# An antibody interface on a helical surface of a possible transcriptional regulator

The surface covered by this antibody Fv was mostly helical, with a hydrophobic patch, neighbouring charged side chains and a short loop with exposed backbone. It belonged to a possible transcriptional regulator from Actinomycetes, and the sequence used may be just one domain of that protein. Every structure and outcome described here was computed, so nothing said about binding comes from measurement.

Target sequence: MGGPSGVSERAFTRRFLREVGVSPAAWRLRARLLAAIPMLRSQPVTRVASTLGYASPAAFSFAFSREFGMAPSAAGRREDTHR

Starting antibody: VH: QVQLVQSGAEVKKPGSSVKVSCKASGGTFSSNIISWVRQAPGQGLEWMGWIMPGSGTTNYAQKFQGRVIITADESSNTAYMELNSLKSEDTAVYYCAKEAPPRRIGGFPDRPGGFAIWGQGTMVTVSS VL: DIVLTQTPLSLPVSLGDQASISCRSSQSLLDARGYTTLHWYLQKPGQSPKLLIYKVSNRFSGVPDRFSGSGSGTDFTLKISRVEAEDLGVYFCSQLSDDGTSTFGAGTKLELK

The two are predicted to dock like this:
């Protein structure tokens, strides 16, 4: 995130601190888990867990649920077209 | 706030199975993880596994893999732990437990960690 | 396969004594957020365990300030500055990993001399 991101980094950091008040390490974990949401719409939980570097689908599911308060399968199933 | 209430004591014969229930009240059941921990008389605590009730996802301790089945029923807010092929060594108090709810639901979760909420325990005695 | 080793297994005291209980982990307990996930419980006779200290040094709600936790790396200590009768029972250290797996120490029985 270089170049004009200097202003973007400052704005991102300010929004980040305002909304959550936690360390960059904790926020990087949340950002990784947020990236899972679009992946879950088209990929099984096992594939998403592996792609994101989790040791197991259970480990991913545990972290995801603690972060967002819902199961990964629920996040991927919303708005299913074949209802 | 959140309470966990377990089924009553059981006496079982070796080779049989037991199914202990854990009913949760208060808080959100489907998104919370319920863990099971046992304690043999005069012994320490031993983690058995957990369930995520909304998805049915489980994770079991290796020692119990193949003998333990943890399930949940969202309509009754109840988790179950079934232990098969019982032996006398399985005589223990069985607890369900969970972490405290997060303080910032909707923002970043801030959880203490560890098991803040425990059921009252269910004594399971395995004897001839 | 995280192993927690508690010492001593039995700790006889007089009321008013300072008590100290040690827990050693076979490996680092740092989680993905940078917290050390070492917790302490008290189990009084006939009761379920109760959480006392979480993440090494944080007292859980309602826990008196005579309880304090410390440690770093793999070595951790629970201290009670002045033992009261209500503090008698078995103390367990525990860890809760990023995948929700948990292990417990064997326990330390705090009992009157």
């Amino acid at each position: 995130m270089g170049g004009p991101s200097g202003v973007s980094e400052r704005a991102f950091t300010r929004r980040f601190l305002r909304e959550v008040g936690v360390s960059p390490a904790a926020w990087r974990l949340r950002a990784r888990l947020l990236a899972a949401i679009p992946m879950l719409r088209s990929q099984p939980v096992t594939r998403v867990a592996s792609t994101l570097g989790y040791a197991s689908p259970a480990a991913f599911s545990f972290a995801f649920s603690r972060e967002f308060g819902m199961a990964p399968s629920a996040a991927g199933r919303r708005e299913d077209t074949h209802r | 706030q959140v309470q966990l209430v377990q089924s009553g004591a059981e006496v079982k014969k070796p080779g049989s199975s037991v199914k202990v229930s854990c009913k949760a009240s208060g808080g959100t059941f489907s998104s919370n993880i319920i863990s099971w921990v046992r304690q043999a008389p005069g012994q320490g605590l031993e983690w058995m596994g957990w369930i995520m009730p909304g998805s049915g996802t489980t994770n079991y301790a290796q020692k119990f893999q193949g003998r333990v089945i943890i399930t949940a029923d969202e309509s009754s807010n109840t988790a179950y732990m079934e232990l098969n092929s019982l032996k006398s060594e399985d005589t223990a108090v069985y607890y369900c437990a969970k972490e405290a709810p997060p303080r910032r639901i909707g923002g970043f979760p801030d959880r203490p960690g560890g098991f803040a909420i425990w059921g009252q325990g269910t004594m399971v005695t395995v004897s001839s | 396969d995280i192993v927690l080793t508690q010492t001593p297994l039995s700790l006889p005291v007089s009321l008013g004594d300072q008590a100290s209980i040690s827990c050693r982990s076979s490996q680092s307990l740092l989680d993905a957020r940078g917290y050390t996930t070492l917790h302490w419980y008290l189990q009084k006779p006939g009761q379920s365990p109760k959480l006392l200290i979480y993440k090494v040094s944080n007292r859980f709600s309602g826990v008196p300030d005579r309880f304090s936790g410390s440690g770093s790396g793999t070595d951790f200590t629970l201290k009670i500055s002045r033992v009261e009768a209500e503090d008698l029972g078995v103390y367990f250290c525990s860890q809760l990993s990023d995948d929700g797996t948990s292990t417990f120490g064997a326990g330390t029985k705090l009992e009157l001399k």

Numbering is sequential along each chain and follows no antibody scheme. Each mutant was compared with the template, meaning the best design up to that point, and its edits were carried forward only if it ranked higher.

In the starting model, heavy-chain Ile33 and Trp50 lay against target Phe62, and heavy-chain Met52 covered target Ser61, Ser65 and Ala71. Salt bridges joined heavy-chain Glu99 to target Arg66 and light-chain Arg33 to target Glu67.

## The Ala58–Phe62 patch and its flanks

Heavy-chain Asn59→Ser + Glu99→Tyr ranked about level with the template. In CDR-H2, the shorter serine only grazed target Ala58, where asparagine had packed. In CDR-H3, tyrosine gave up the salt bridge to target Arg66 and lay against target Phe62. Light-chain Asp31 took over the pairing with Arg66, while light-chain Arg33 lost its bridge to target Glu67. The gains and losses seem to have cancelled.

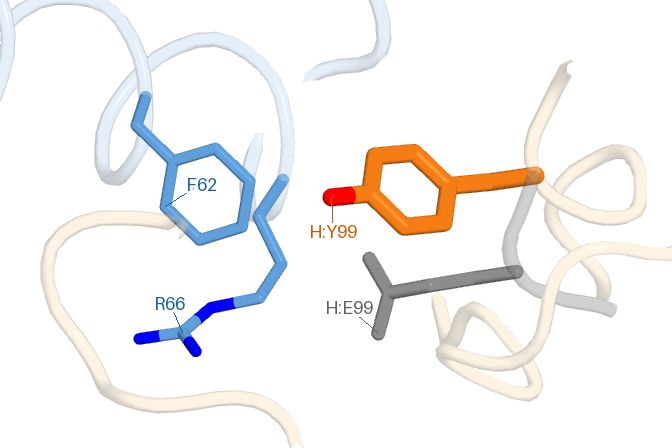
Heavy-chain Glu99→Tyr beside target Phe62 and Arg66, with the old side chain gray, the new one orange and target residues blue. In every panel, a dashed line is a polar contact in that particular model; some don't hold up in repeat predictions, and the text doesn't count them.

With heavy-chain Asn59→Ile + Phe108→Trp, the modelled interface deteriorated. Asn59 had rested on target Ala58, and Phe108 in CDR-H3 on target Val22, Ala26, Trp27 and Arg30. The mutant had no reliable docking position. A branched side chain or a larger ring may have fitted poorly, but the two effects could not be separated.

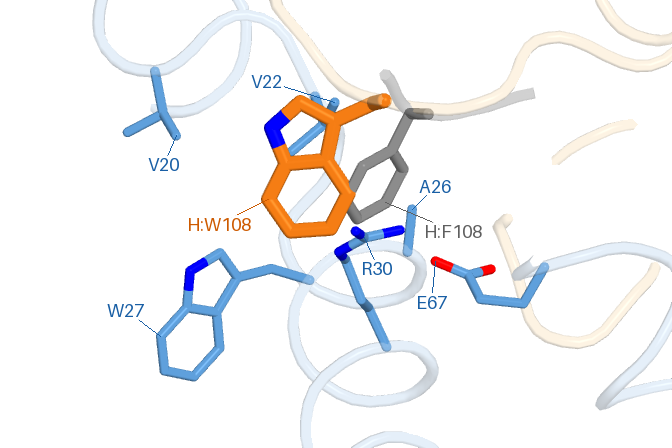
Heavy-chain Phe108→Trp with target Val22, Ala26, Trp27 and Arg30.

Heavy-chain Pro109→Tyr + light-chain Asp99→Glu was predicted to bind more weakly. The CDR-H3 proline had lain against target Glu67, and the CDR-L3 aspartate against target Ala59. Replacing proline frees the backbone, and glutamate extends an acid's reach, but the mutant's placement was too uncertain to show what either did.

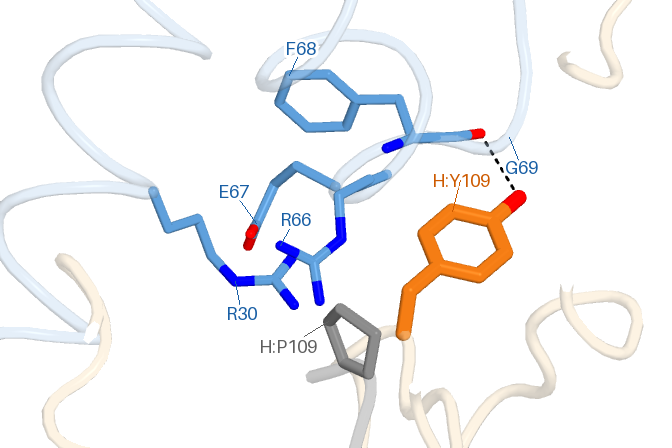
Heavy-chain Pro109→Tyr near target Arg66, Glu67, Phe68 and Gly69.

Heavy-chain Asn32→Asp + light-chain Asp99→Glu left the ranking essentially unchanged. Position 32, in CDR-H1, made no lasting contact in either form, and the glutamate met target Ala59 just as aspartate had. The longer acid was therefore tolerated in this pairing.

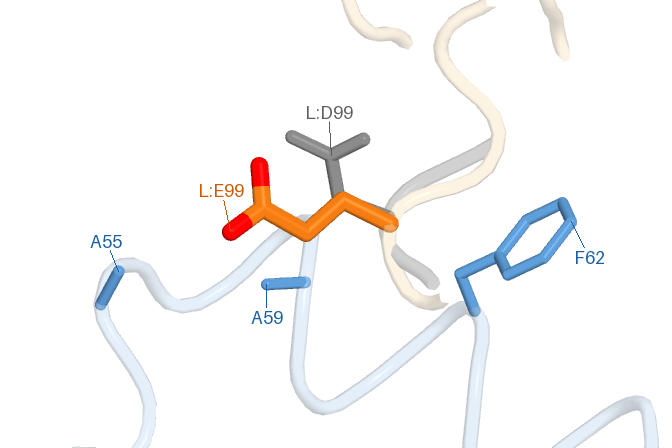
Light-chain Asp99→Glu beside target Ala59 and Phe62.

Heavy-chain Thr57→Asn + light-chain Ser97→His ranked lower. Thr57 in CDR-H2 had only brushed target Ser61, and Ser97 in CDR-L3 had only brushed target Phe62. The mutant could not be placed with confidence, and such light original contacts did not explain the loss.

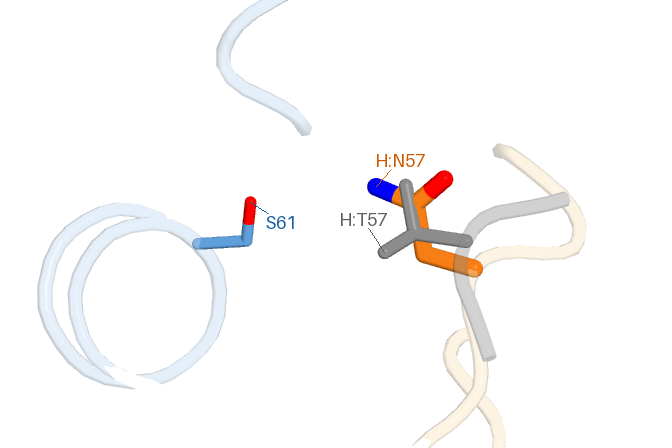
Heavy-chain Thr57→Asn next to target Ser61.

## The Gly69–Ala71 loop and the light-chain edge

Heavy-chain Ser31→Asn + light-chain Gly100→Arg was expected to be a much weaker binder. Ser31 in CDR-H1 had hydrogen-bonded to the backbone of target Gly69 and, through its own backbone, to target Ser65. Gly100 in CDR-L3 had sat at the fringe of target Phe62. No dependable complex emerged. Asparagine might have upset the hydrogen bonds, or arginine might have crowded a spot where there had been no side chain.

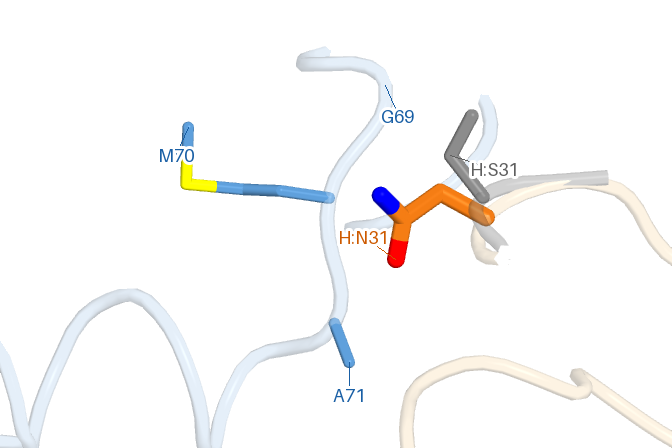
Heavy-chain Ser31→Asn near target Gly69, Met70 and Ala71, with the mutant laid onto the template's pose.

Heavy-chain Ser55→Gly + light-chain Gly100→Arg also ranked far lower. Ser55 in CDR-H2 had made only glancing contact with target Ala71 and Ser73, and again the binding mode was unresolved. Two large losses now shared the arginine, which suggested that a long, charged side chain did not suit this position beside target Phe62.

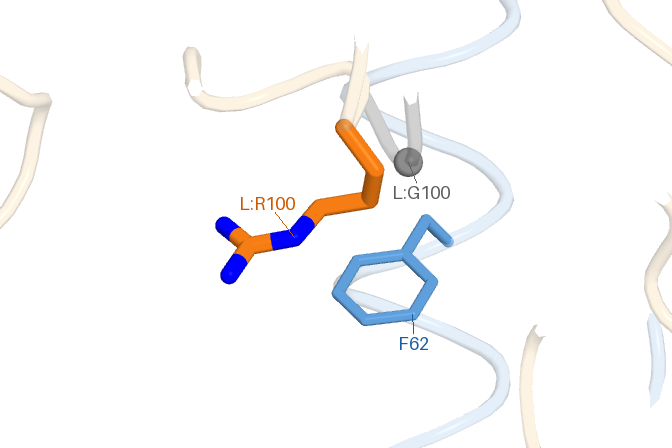
Light-chain Gly100→Arg near target Phe62.

## CDR-H2 and CDR-H3 around Ser61 and Arg66

Heavy-chain Phe108→Arg + Arg111→Leu was predicted to bind about as well as the template. Arg108 exchanged the ring's packing for a salt bridge to target Glu67, but came close to the like charge of target Arg30. Leu111, also in CDR-H3, kept the packing on target Arg66 without the old arginine's repulsion. Heavy-chain Met52 lost contact with target Ser65. In effect, one charge conflict had replaced another.

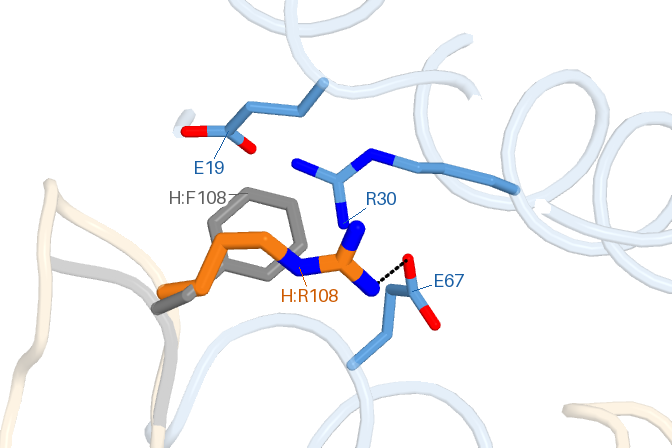
Heavy-chain Phe108→Arg with target Glu19, Arg30 and Glu67, with the old binder laid onto the new pose.

The pair heavy-chain Ser31→Gly + Met52→Ser was expected to hurt. Glycine removed the hydroxyl beside target Gly69, and serine removed most of the CDR-H2 side chain that had spanned target Ser61, Ser65 and Ala71. The prediction settled on no clear arrangement, plausibly because both edits took material from the same side of the interface.

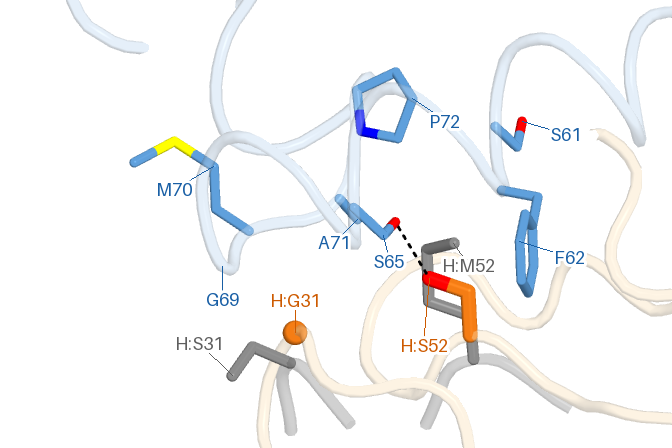
Heavy-chain Met52→Ser and Ser31→Gly with target Ser61, Ser65, Gly69 and Ala71.

With heavy-chain Thr57→Ile + Arg111→Phe, the modelled interface improved, and this mutant became the template. Ile57 packed on target Ala58 and Ser61, where threonine had hardly reached. Phe111 stayed against target Arg66 without a competing positive charge, and aromatic rings generally sit well against arginine.

Nearby, heavy-chain Phe108 left target Val22 and Trp27 and joined heavy-chain Pro109 on target Phe68. Light-chain Arg33 gained a hydrogen bond to the backbone of target Ala63. Both edits made chemical sense, but neither was tested alone.

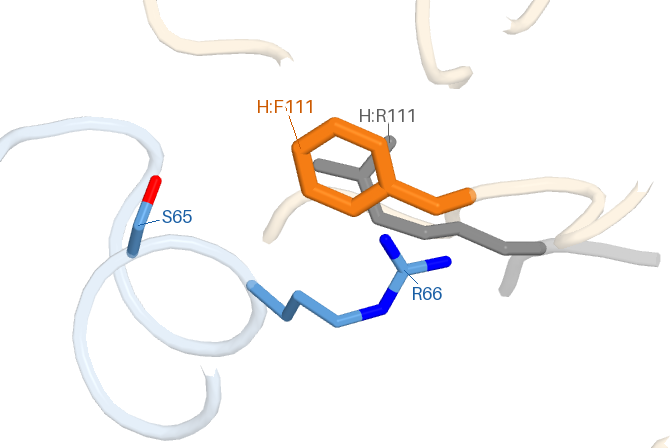
Heavy-chain Arg111→Phe against target Ser65 and Arg66.

Heavy-chain Met52→Gln + light-chain Arg33→Gln ranked below the new template. Arg33 in CDR-L1 had combined packing on target Leu29, the bond to target Ala63 and the bridge to target Glu67. A neutral glutamine cannot form that bridge, and at position 52 it put a polar group where methionine had packed. Either could account for the loss, since the new contacts could not be modelled reliably.

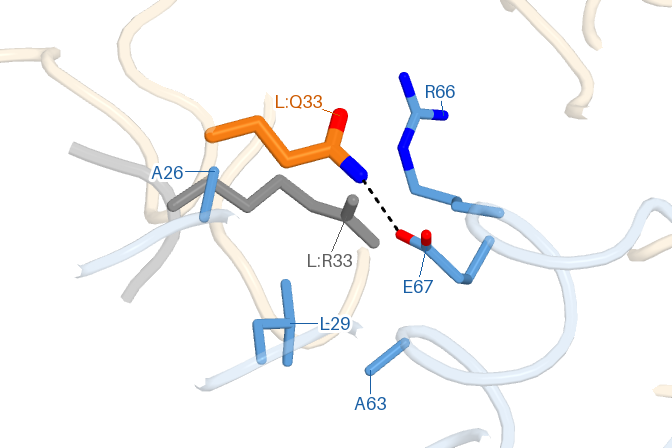
Light-chain Arg33→Gln near target Leu29, Ala63, Arg66 and Glu67.

## CDR-H1 and CDR-H3 along Phe68 and Gly69

Heavy-chain Ser31→Lys + light-chain Leu96→Phe was expected to be a weaker binder. Lysine lost the hydrogen bond to target Gly69 and brought its charge near target Arg78. In CDR-L3, phenylalanine packed on target Phe62 as leucine had, while light-chain Arg33 lost its bond to target Ala63. Trading a hydrogen bond for repulsion made the lysine the likelier cause.

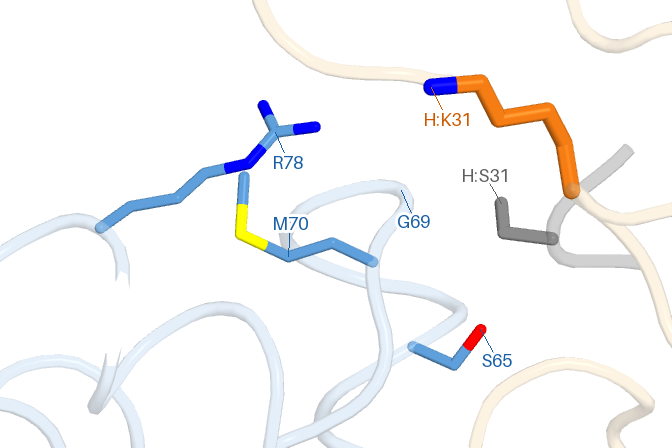
Heavy-chain Ser31→Lys with target Gly69, Met70 and Arg78.

The modelled interface deteriorated sharply with heavy-chain Ser31→Ile + Phe108→Gln. Isoleucine had no hydroxyl to offer target Gly69, and glutamine lacked the ring that had rested on target Arg30 and Phe68. No trustworthy pose was found. Every replacement of Ser31 so far had appeared in a lower-ranked mutant, although always alongside another edit.

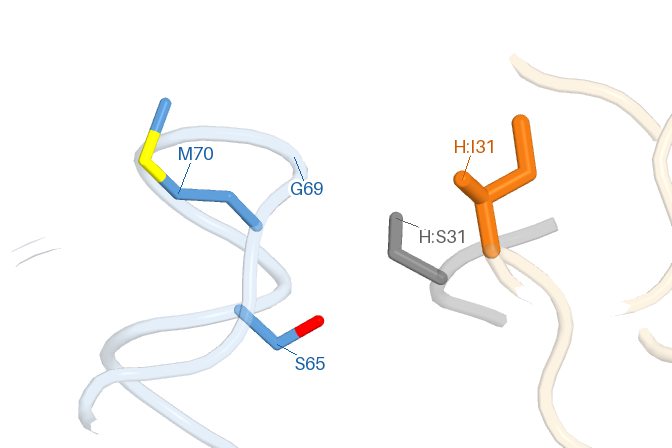
Heavy-chain Ser31→Ile near target Ser65, Gly69 and Met70, with the mutant laid onto the template's pose.

Heavy-chain Ser55→Gly + Pro109→Tyr was predicted to bind more tightly and took over as the template. Gly55 only skimmed target Ser73. Tyr109 lay across target Phe68 and Gly69, whereas proline had met Glu67 and Phe68, and a flat ring is well suited to covering a glycine's exposed backbone.

Heavy-chain Ser31 gained a hydrogen bond to the backbone of target Ala71, and the backbone of heavy-chain Gly107 gained one to target Arg30. Heavy-chain Phe108 moved from target Phe68 back to Val22, and light-chain Arg33 let go of target Ala63. Both edits had earlier appeared in lower-ranked mutants, so their value apparently depended on the partner edit or the template.

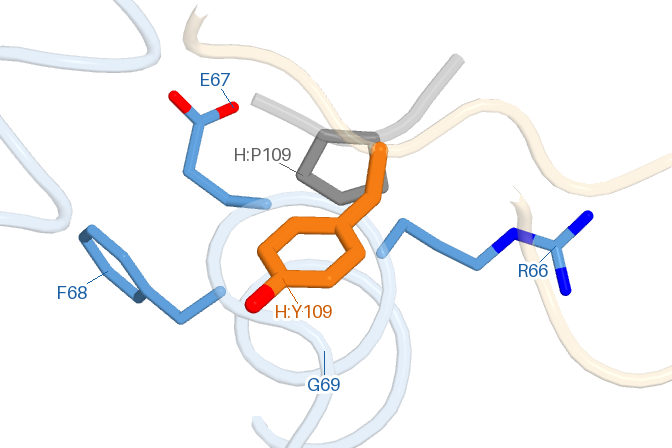
Heavy-chain Pro109→Tyr beside target Glu67, Phe68 and Gly69.

## The rim of the interface and the loop residues behind it

Heavy-chain Asn59→Trp + light-chain Asp99→Asn ranked far lower. The original residues had packed on target Ala58 and Ala59, respectively, and the mutant had no well-defined position on the target. Since serine had been tolerated at position 59 and isoleucine had accompanied a loss, limited room was a plausible reason. Removal of the light-chain charge could also have contributed.

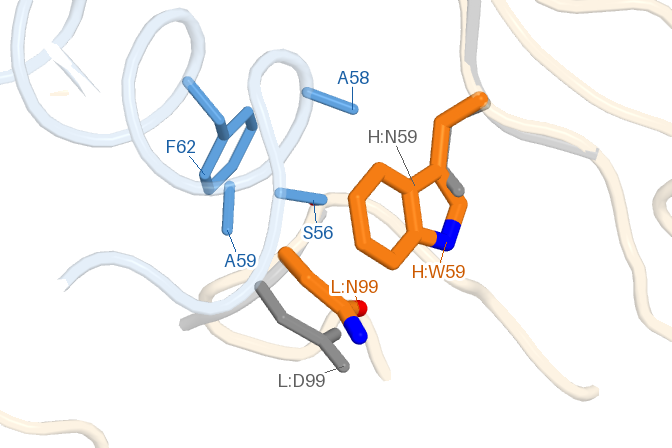
Heavy-chain Asn59→Trp and light-chain Asp99→Asn near target Ala58, Ala59 and Phe62, with the mutant laid onto the template's pose.

Heavy-chain Tyr109→Trp + light-chain Gly100→Leu was predicted to bind much more weakly, and its docking was uncertain. Tryptophan may have been too broad for the tyrosine's place on target Phe68 and Gly69. However, leucine and arginine at light-chain position 100 had now both accompanied large losses. This pointed to a need for glycine's small size or backbone freedom beside target Phe62.

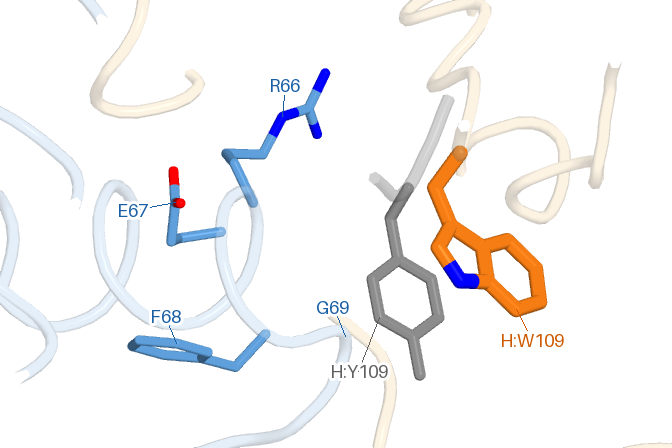
Heavy-chain Tyr109→Trp near target Phe68 and Gly69, with the mutant laid onto the template's pose.

Heavy-chain Asn32→Asp + Pro112→Thr ranked higher, and both edits were kept. Neither the CDR-H1 position nor the CDR-H3 position touched the target consistently, before or after, so contacts did not explain the gain. Asp32 had earlier been part of a neutral mutant, which hinted at an effect of Thr112 on loop shape, though the template had changed since.

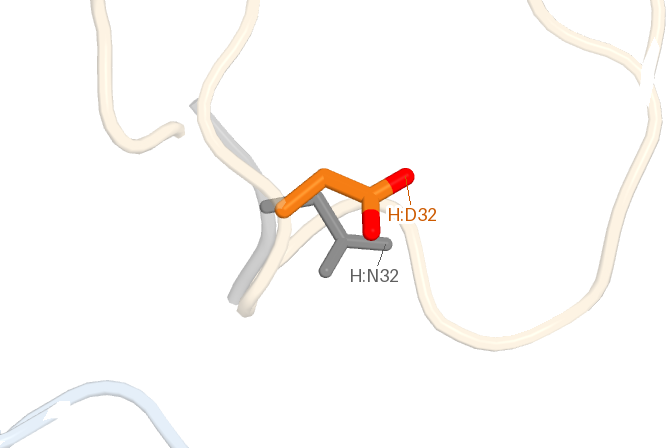
Heavy-chain Asn32→Asp, with no target residue close enough to be drawn.

## The assembled interface

That last mutant was the best design overall. It carried heavy-chain Asn32→Asp + Ser55→Gly + Thr57→Ile + Pro109→Tyr + Arg111→Phe + Pro112→Thr, with the light chain unchanged. It ranked far higher than the starting antibody, although its predicted interface was only moderately confident.

Final antibody: VH: QVQLVQSGAEVKKPGSSVKVSCKASGGTFSSDIISWVRQAPGQGLEWMGWIMPGGGITNYAQKFQGRVIITADESSNTAYMELNSLKSEDTAVYYCAKEAPPRRIGGFYDFTGGFAIWGQGTMVTVSS VL: DIVLTQTPLSLPVSLGDQASISCRSSQSLLDARGYTTLHWYLQKPGQSPKLLIYKVSNRFSGVPDRFSGSGSGTDFTLKISRVEAEDLGVYFCSQLSDDGTSTFGAGTKLELK

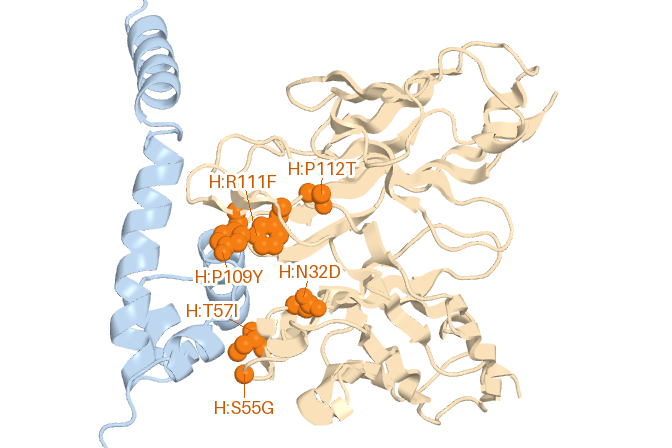
The whole final complex, with the target pale blue, the binder pale orange and the side chains that differ from the start as orange spheres.

## What the target wanted from a binder

The predictions favored hydrophobic cover over target Ala58, Ser61 and Phe62, supplied by heavy-chain Ile33, Trp50, Met52 and Ile57 and light-chain Leu96. They also favored aromatic side chains along CDR-H3: heavy-chain Phe108 on target Val22, Arg30 and Glu67, Tyr109 on target Phe68 and Gly69, and Phe111 on target Ser65 and Arg66.

Among the polar contacts, the best model paired heavy-chain Glu99 with target Arg66 and light-chain Arg33 with target Glu67, though one mutant had rearranged these charges at no net cost. Heavy-chain position 31 appeared to need a small hydrogen-bonding residue such as serine against the backbone of the target's Gly69–Ala71 loop.

The predictions argued against bulk at light-chain position 100 and heavy-chain position 59, tryptophan at heavy-chain 108 or 109, polar replacements for heavy-chain Met52, and positive charge at heavy-chain 31 near target Arg78. Because all edits came in pairs, these preferences remained inferences, best supported where a position gave the same result with different partners.